# Pairing a minibinder with the edge of a PRC-barrel

An exposed β-strand poses a particular chemical problem. Its backbone can already hydrogen-bond to water, so a binder must replace that water while accommodating the charged and nonpolar side chains nearby. The target here, a PRC-barrel domain-containing protein from Ermolyevavirinae, presents such an edge to a 70-residue minibinder.

Target sequence: MNKFKCVASSIRPDRNGNAFTLESIKKFENLEKPILVNYDQSRVVGRVTDAEVVDGKLIVSGELVVDITDLFVAPSFRSIDAYVEPDSDTLVHTNIEVMSYGLTTSHSDYEATPVEFLKED

Starting binder: PTKEEILRRARRREKVYIEDGVEIHELKVTIRNLNYGNTMTIRSYSEDSLMRVVDRLADIYLDDYEVIIH

In silico complex, binder last:
């Protein structure tokens, strides 16, 4: 398993017109969740083992079965409550259920960073 | 459901209240994803914005959603 770290998401509105409130994105904190390909539960390729929100950014670390760069770890969630922000049509999610993460080549979040593989000690 | 039905249901649930001296008109609709069964309640402060967002969500779900009456 290859240890990694990255920014998975943020409270900044994304390219798809979605945003988290700080309260909703913090629901990812301290949860360990699988990393899937194509959101397919049979295609687990790793696990997020640590998640923390810092300055409105969801910082994740964990393990992947691959060591390929230029991939992103994106959060997967179900929205329970949201509102539409005036003027922007941003759907702002205020209450969510955390599901998992996805390994993807395309990222919607402007703050997301590619996975960075860490040296083992 | 049609756009007119979605708006009619959202208008039925409209709340008007004062927040910090400003009059707020809040529309509300609850949708269910028919593939997964989860629901989301969407609040909007403009009919046009609500319908644009619902259209965007319908493109994702390909008409596999249901408006729930409360």
């Amino acid at each position: 398993m290859n240890k990694f770290k990255c920014v998975a998401s943020s409270i900044r509105p994304d390219r798809n017109g979605n945003a988290f409130t700080l309260e909703s994105i913090k629901k990812f904190e301290n949860l360990e969740k699988p990393i899937l390909v194509n959101y397919d539960q049979s295609r687990v390729v790793g696990r997020v083992t640590d998640a923390e929100v810092v300055d409105g950014k969801l910082i994740v670390s964990g393990e992947l079965v691959v060591d390929i760069t230029d991939l992103f770890v994106a959060p997967s969630f179900r929205s329970i409550d949201a509102y539409v922000e005036p003027d922007s049509d941003t759907l702002v999610h205020t209450n969510i259920e955390v599901m998992s993460y996805g390994l993807t080549t395309s990222h919607s979040d402007y703050e997301a960073t590619p996975v960075e593989f860490l040296k083992e000690d | 459901p049609t756009k007119e039905e979605i708006l009619r249901r959202a208008r039925r649930r409209e709340k008007v209240y004062i927040e910090d001296g400003v009059e707020i008109h809040e529309l509300k609709v609850t949708i269910r994803n028919l593939n997964y069964g989860n629901t989301m309640t969407i609040r909007s402060y403009s009919e046009d914005s609500l319908m644009r967002v619902v259209d965007r969500l319908a493109d994702i779900y390909l008409d596999d959603y249901e408006v729930i009456i409360h």

All structures and outcomes below are computed predictions, untested by experiment.

In the starting design, binder strand 3 pairs with the backbone of target I80, A82 and V84, while binder helix 2 lies against target D89 and L91. Each step compares a variant with the incumbent, the best design so far. Replacements carry forward only when the variant becomes the incumbent.

## Step 1: R43K+S44A

On binder strand 3, R43 forms a salt bridge with target D81, rests against Y83 and pairs with the backbone of A82 and V84. Binder S44 touches target V84.

In the R43K+S44A variant, predicted recognition of the target is better, and it becomes the incumbent. The salt bridge disappears, but the other contacts persist. Alanine may suit the nonpolar valine better than serine does, although neither replacement can be credited alone.

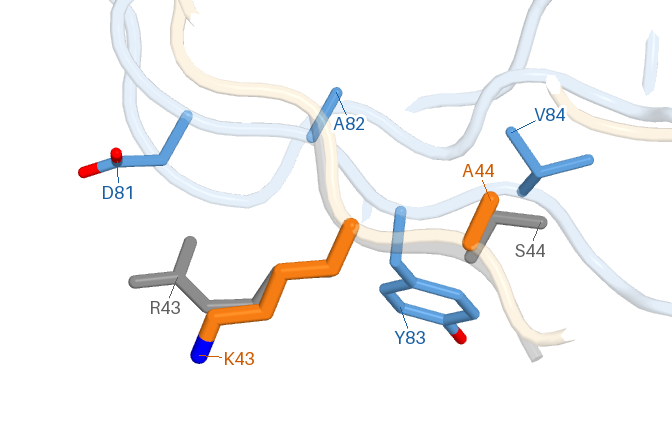
R43K+S44A beside target D81, A82, Y83 and V84, with old side chains gray, new ones orange and target residues blue. Here and below, any dashes link polar atoms that lie close in one sampled model; the text follows the consensus of the predictions, so the two can differ.

## Step 2: R9A

Binder R9 sits in helix 1 and has no lasting contact with the target.

The R9A variant's predicted affinity increases, and the replacement is carried forward. Alanine makes no lasting contact either, so the interface does not explain the gain.

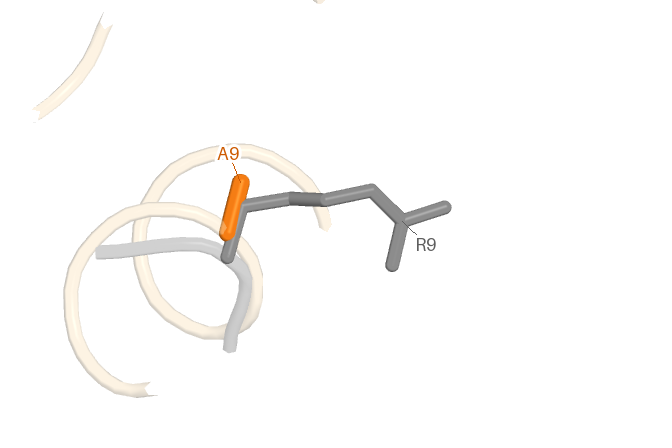
R9A, with no target residue near enough to draw.

## Step 3: L57Y

In binder helix 2, L57 lies against target L91.

The L57Y binder is predicted to bind more strongly than the incumbent and takes its place. Tyrosine still meets L91, and target N16 now engages binder R56, I60 and Y61. Meanwhile, binder M40 leaves target L91, and binder Y45 leaves target Y83. The larger ring may settle the helix toward the target's N16 loop.

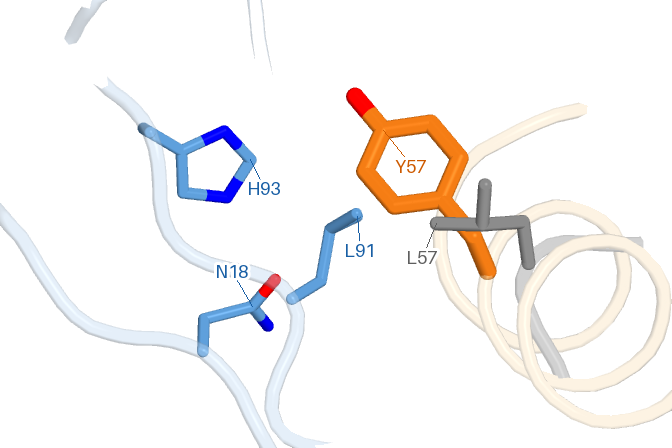
L57Y with target N18, L91 and H93.

## Step 4: S49E

Binder S49, in helix 2, only grazes target V84 and D89 in the incumbent.

In the S49E variant, predicted recognition is far poorer, and serine stays. The binder cannot be placed reliably, so its new contacts are unknown. A longer, negative side chain plausibly crowds this spot and repels target D89.

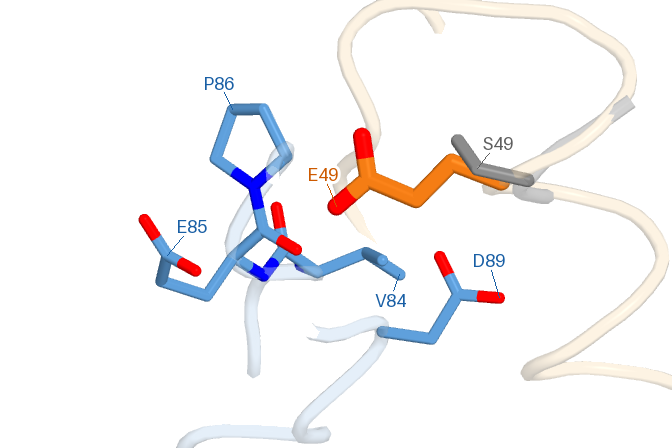
S49E laid onto the incumbent's pose, with target V84, E85, P86 and D89.

## Step 5: T39Q

On binder strand 3, T39 makes only glancing contact with target S79 and I80.

The T39Q variant's computed affinity is maintained, leaving the incumbent unchanged. Glutamine brushes the same residues just as lightly, suggesting that its extra reach finds nothing useful.

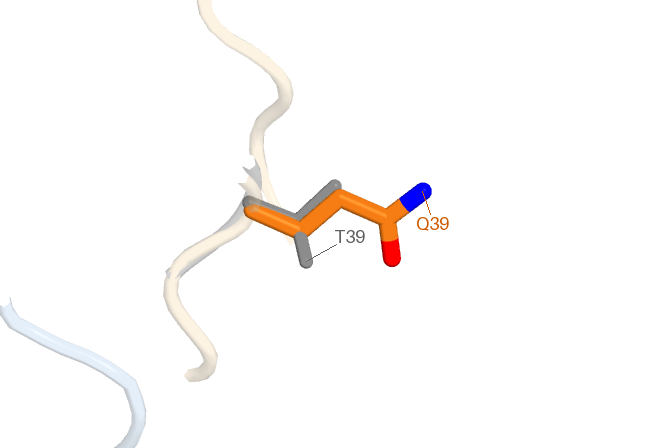
T39Q, with no target residue close enough to show.

## Step 6: T41W

Binder T41, on strand 3, shares backbone hydrogen bonds with target I80 and A82.

With T41W, the binder is expected to bind far more weakly than the incumbent, so threonine stays. No convincing bound arrangement emerges. Tryptophan offers the same backbone groups, but its bulky ring may keep the strands from approaching closely enough to pair.

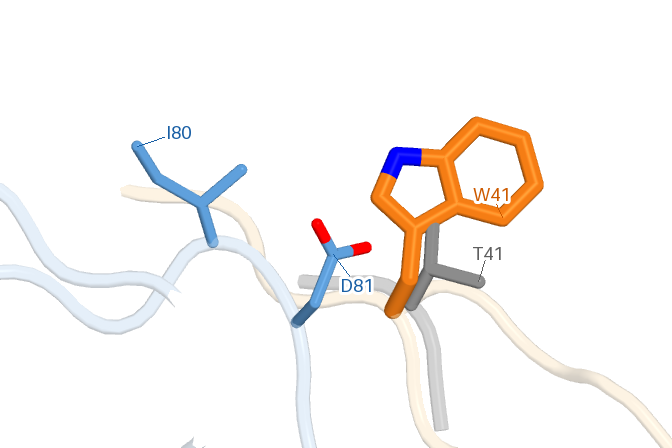
T41W with target I80 and D81.

## Step 7: R52Y

From binder helix 2, R52 forms a salt bridge with target D89.

In the R52Y variant, modelled recognition is much poorer, and the replacement is dropped. The binder's placement becomes uncertain. A neutral, rigid tyrosine cannot complement a carboxylate's charge as arginine does, which probably accounts for the loss.

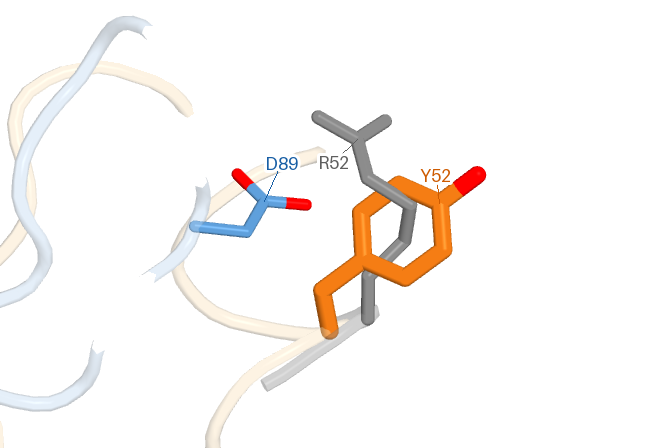
R52Y laid onto the incumbent's pose, with target D89.

## Step 8: R56T

Binder R56, a helical turn further along, hydrogen-bonds to the backbone of target N16, G17 and D89 and leans against G17.

The R56T variant's predicted affinity decreases sharply, so arginine stays. There is no dependable model of this complex. Arginine can donate hydrogen bonds to separate stretches of backbone at once, and threonine is probably too short to span them. It is also less suited to a helix.

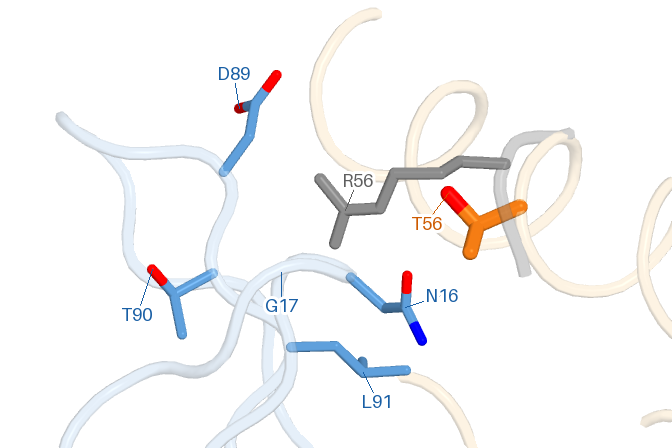
R56T laid onto the incumbent's pose, with target N16, G17, D89, T90 and L91.

## Step 9: I60L

Binder I60, in helix 2, rests against target N16.

The I60L binder is predicted to bind about as strongly as the incumbent, which stands. Leucine also touches N16, so the branching of this side chain appears to matter little.

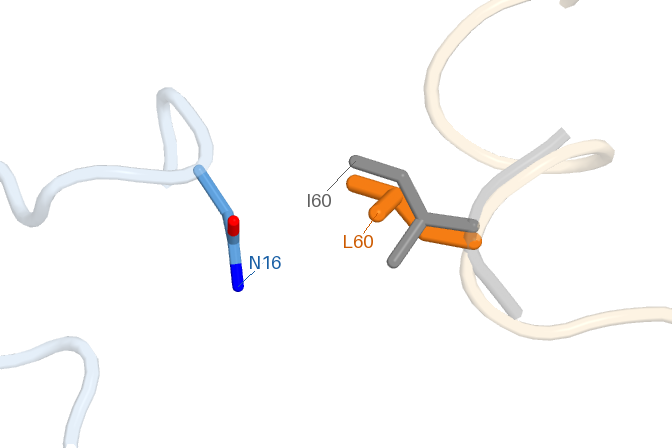
I60L beside target N16.

## Step 10: N38S

On binder strand 3, N38 lies against target R78.

In the N38S variant, predicted recognition is intact, and the incumbent is retained. Serine keeps the R78 contact, suggesting that a smaller polar group serves equally well.

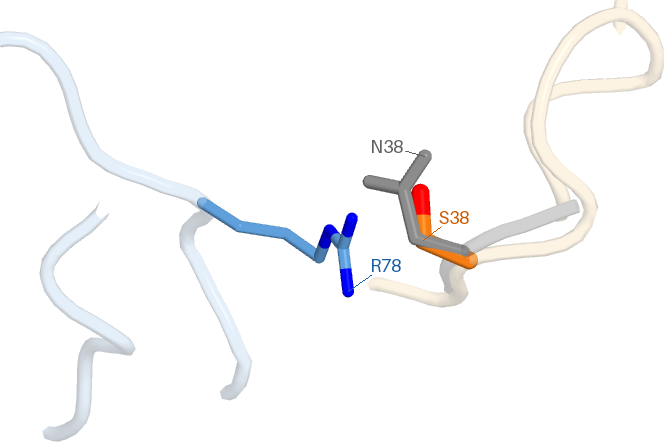
N38S beside target R78.

## Step 11: T39D

This replacement returns to binder T39, which skims target S79 and I80.

The T39D variant's computed affinity decreases, and it is set aside. The contacts remain faint and do not explain the decline. Since glutamine is tolerated, aspartate's negative charge or its low preference for strands may be responsible.

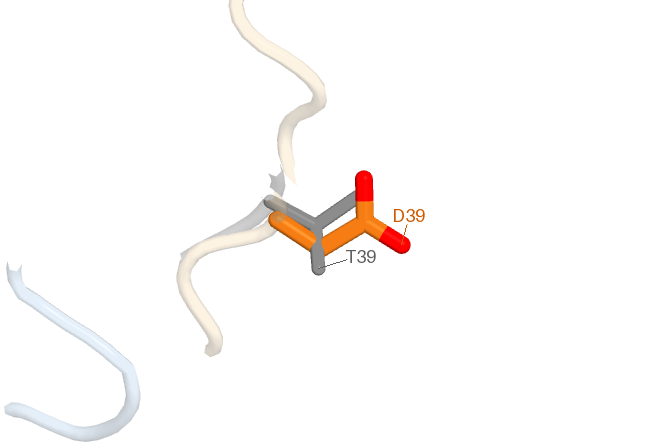
T39D, with no target residue within drawing distance.

## Step 12: I60S

Here a small polar side chain replaces binder I60, which touches target N16.

The I60S binder is expected to bind about as strongly as the incumbent and is not adopted. Serine has no persistent target contact, which implies that packing at this position is dispensable.

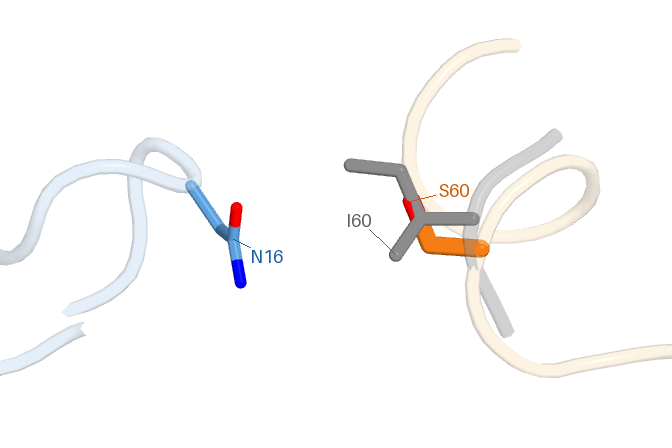
I60S with target N16.

## Step 13: N38H+Y61I

Binder N38 touches target R78, while binder Y61, in helix 2, hydrogen-bonds to target N16 and N18.

In the N38H+Y61I variant, predicted recognition is poorer, and neither replacement is kept. Histidine still meets R78, but binder I61 and I60 lack steady target contacts. Binder Y57 trades target L91 for a hydrogen bond to the N16 backbone, while binder M40 and Y45 regain target L91 and Y83, respectively. This rearrangement may be the cost, but it cannot be assigned to either replacement alone.

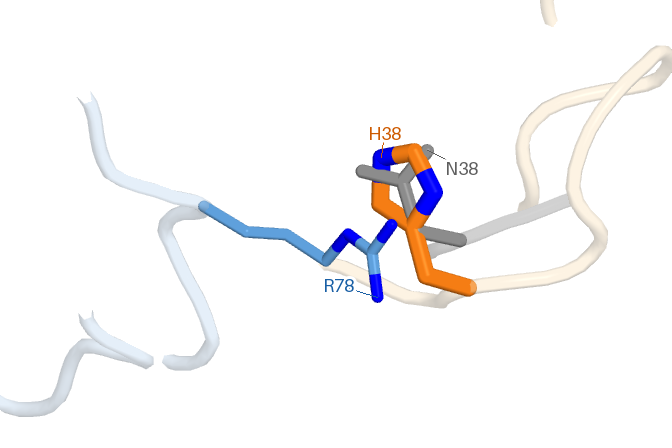
N38H beside target R78.

## Step 14: M40I+I60G

Binder M40, on strand 3, touches target S79, and binder I60 touches target N16.

The M40I+I60G variant's predicted affinity is maintained, and the incumbent remains. Isoleucine preserves the S79 contact, while glycine gives up N16. Binder Y61 also loses its hydrogen bonds to target N16 and N18, so their loss alone is a doubtful explanation for step 13.

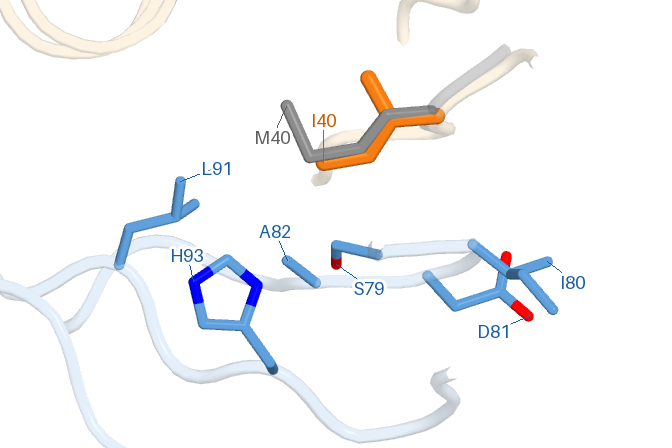
M40I with target S79, I80, D81, A82, L91 and H93.

## Step 15: L34E+K43Y

Binder L34 lies in a loop without regular target contact. Binder K43 pairs with the backbone of target A82 and V84 and lies along Y83.

The L34E+K43Y binder is predicted to bind far more weakly than the incumbent and is discarded. Glutamate stays out of the interface, while tyrosine keeps lysine's contacts and adds packing against target D81. Contacts therefore do not explain the drop. Each replacement makes the binder more negative, which may be unfavorable near an acidic surface.

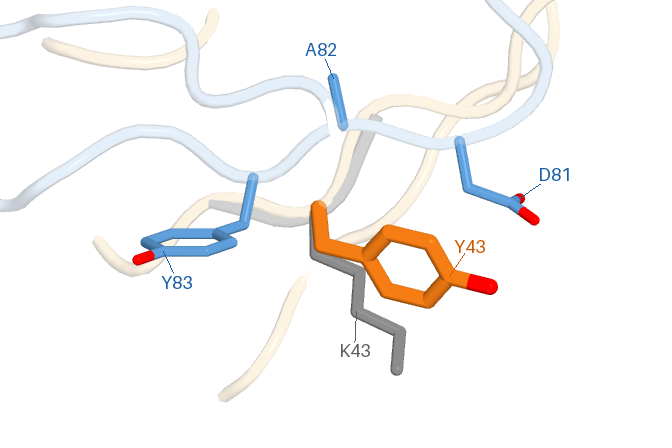
K43Y with target D81, A82 and Y83.

## Step 16: K43M

Binder K43, in contact with target A82, Y83 and V84, is now replaced alone.

In the K43M variant, modelled recognition is far poorer, and lysine stays. Methionine preserves the local contacts, and binder M40 regains target L91, but binder R56, I60 and Y61 all lose target N16. Methionine resembles lysine in length without being charged, so positive charge probably matters here even without a steady salt bridge. That reading also fits the starting arginine and the tyrosine of step 15.

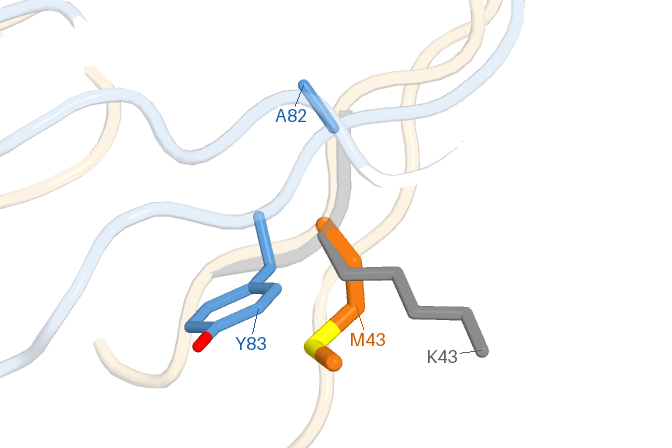
K43M with target A82 and Y83.

## Step 17: Y45I

Binder Y45, in the loop after strand 3, rests on target P86.

The Y45I variant's computed affinity is maintained, and the incumbent stands. Isoleucine also covers P86, while binder M40 regains target L91 and binder S49 hydrogen-bonds to target D89. Nonpolar contact with the proline seems sufficient, with or without a ring.

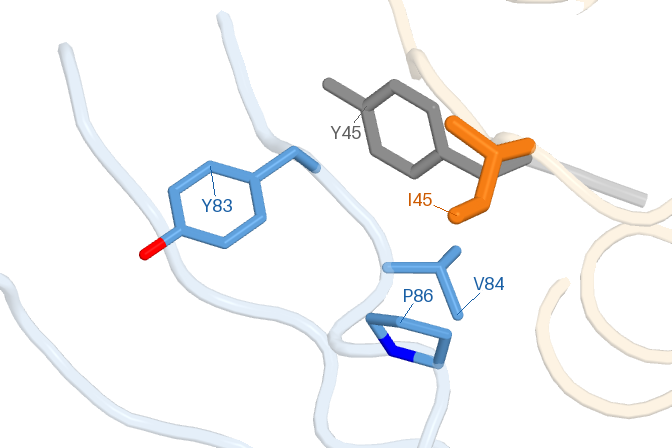
Y45I with target Y83, V84 and P86.

## The design with R9A+R43K+S44A+L57Y

The best design overall is the incumbent from step 3. Its predicted binding is far better than that of the start, and its interface is modelled with confidence.

Final binder: PTKEEILRAARRREKVYIEDGVEIHELKVTIRNLNYGNTMTIKAYSEDSLMRVVDRYADIYLDDYEVIIH

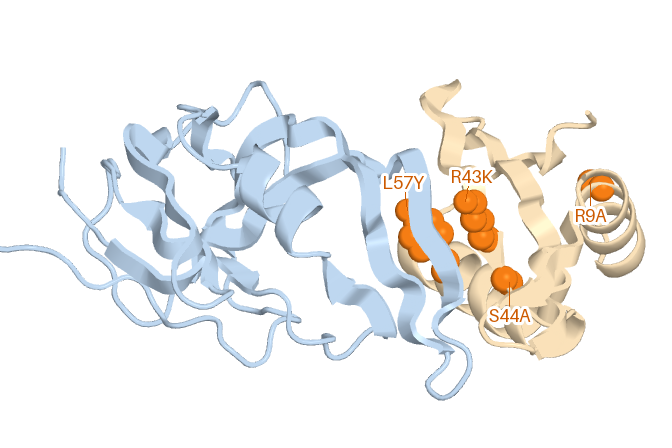
The final complex, with the target pale blue, the binder pale orange and side chains that differ from the start as orange spheres.

## What this target wants from a binder

The predictions favor a paired strand supported by a helix bearing positive charge. Binder positions 41 and 43 carry the backbone pairing with target I80, A82 and V84. Compact threonine is favored at 41 and positively charged lysine at 43, the latter adopted together with alanine at 44.

On the helix, the predictions favor arginine at 52 for target D89, and arginine at 56 for the backbone of target N16, G17 and D89. Tyrosine is preferred to leucine at 57, against target L91. Binder V53 supplies nonpolar packing nearby but is never varied. Away from the interface, alanine at 9 helps for reasons that remain unclear.

The margins allow more freedom. The binder tolerates serine at 38, glutamine at 39, isoleucine at 45, and leucine or serine at 60, as well as M40I+I60G. The models argue against great bulk at 41, acidic side chains at 39 and 49, the N38H+Y61I combination, and giving up the long, positive side chains at 43, 52 and 56.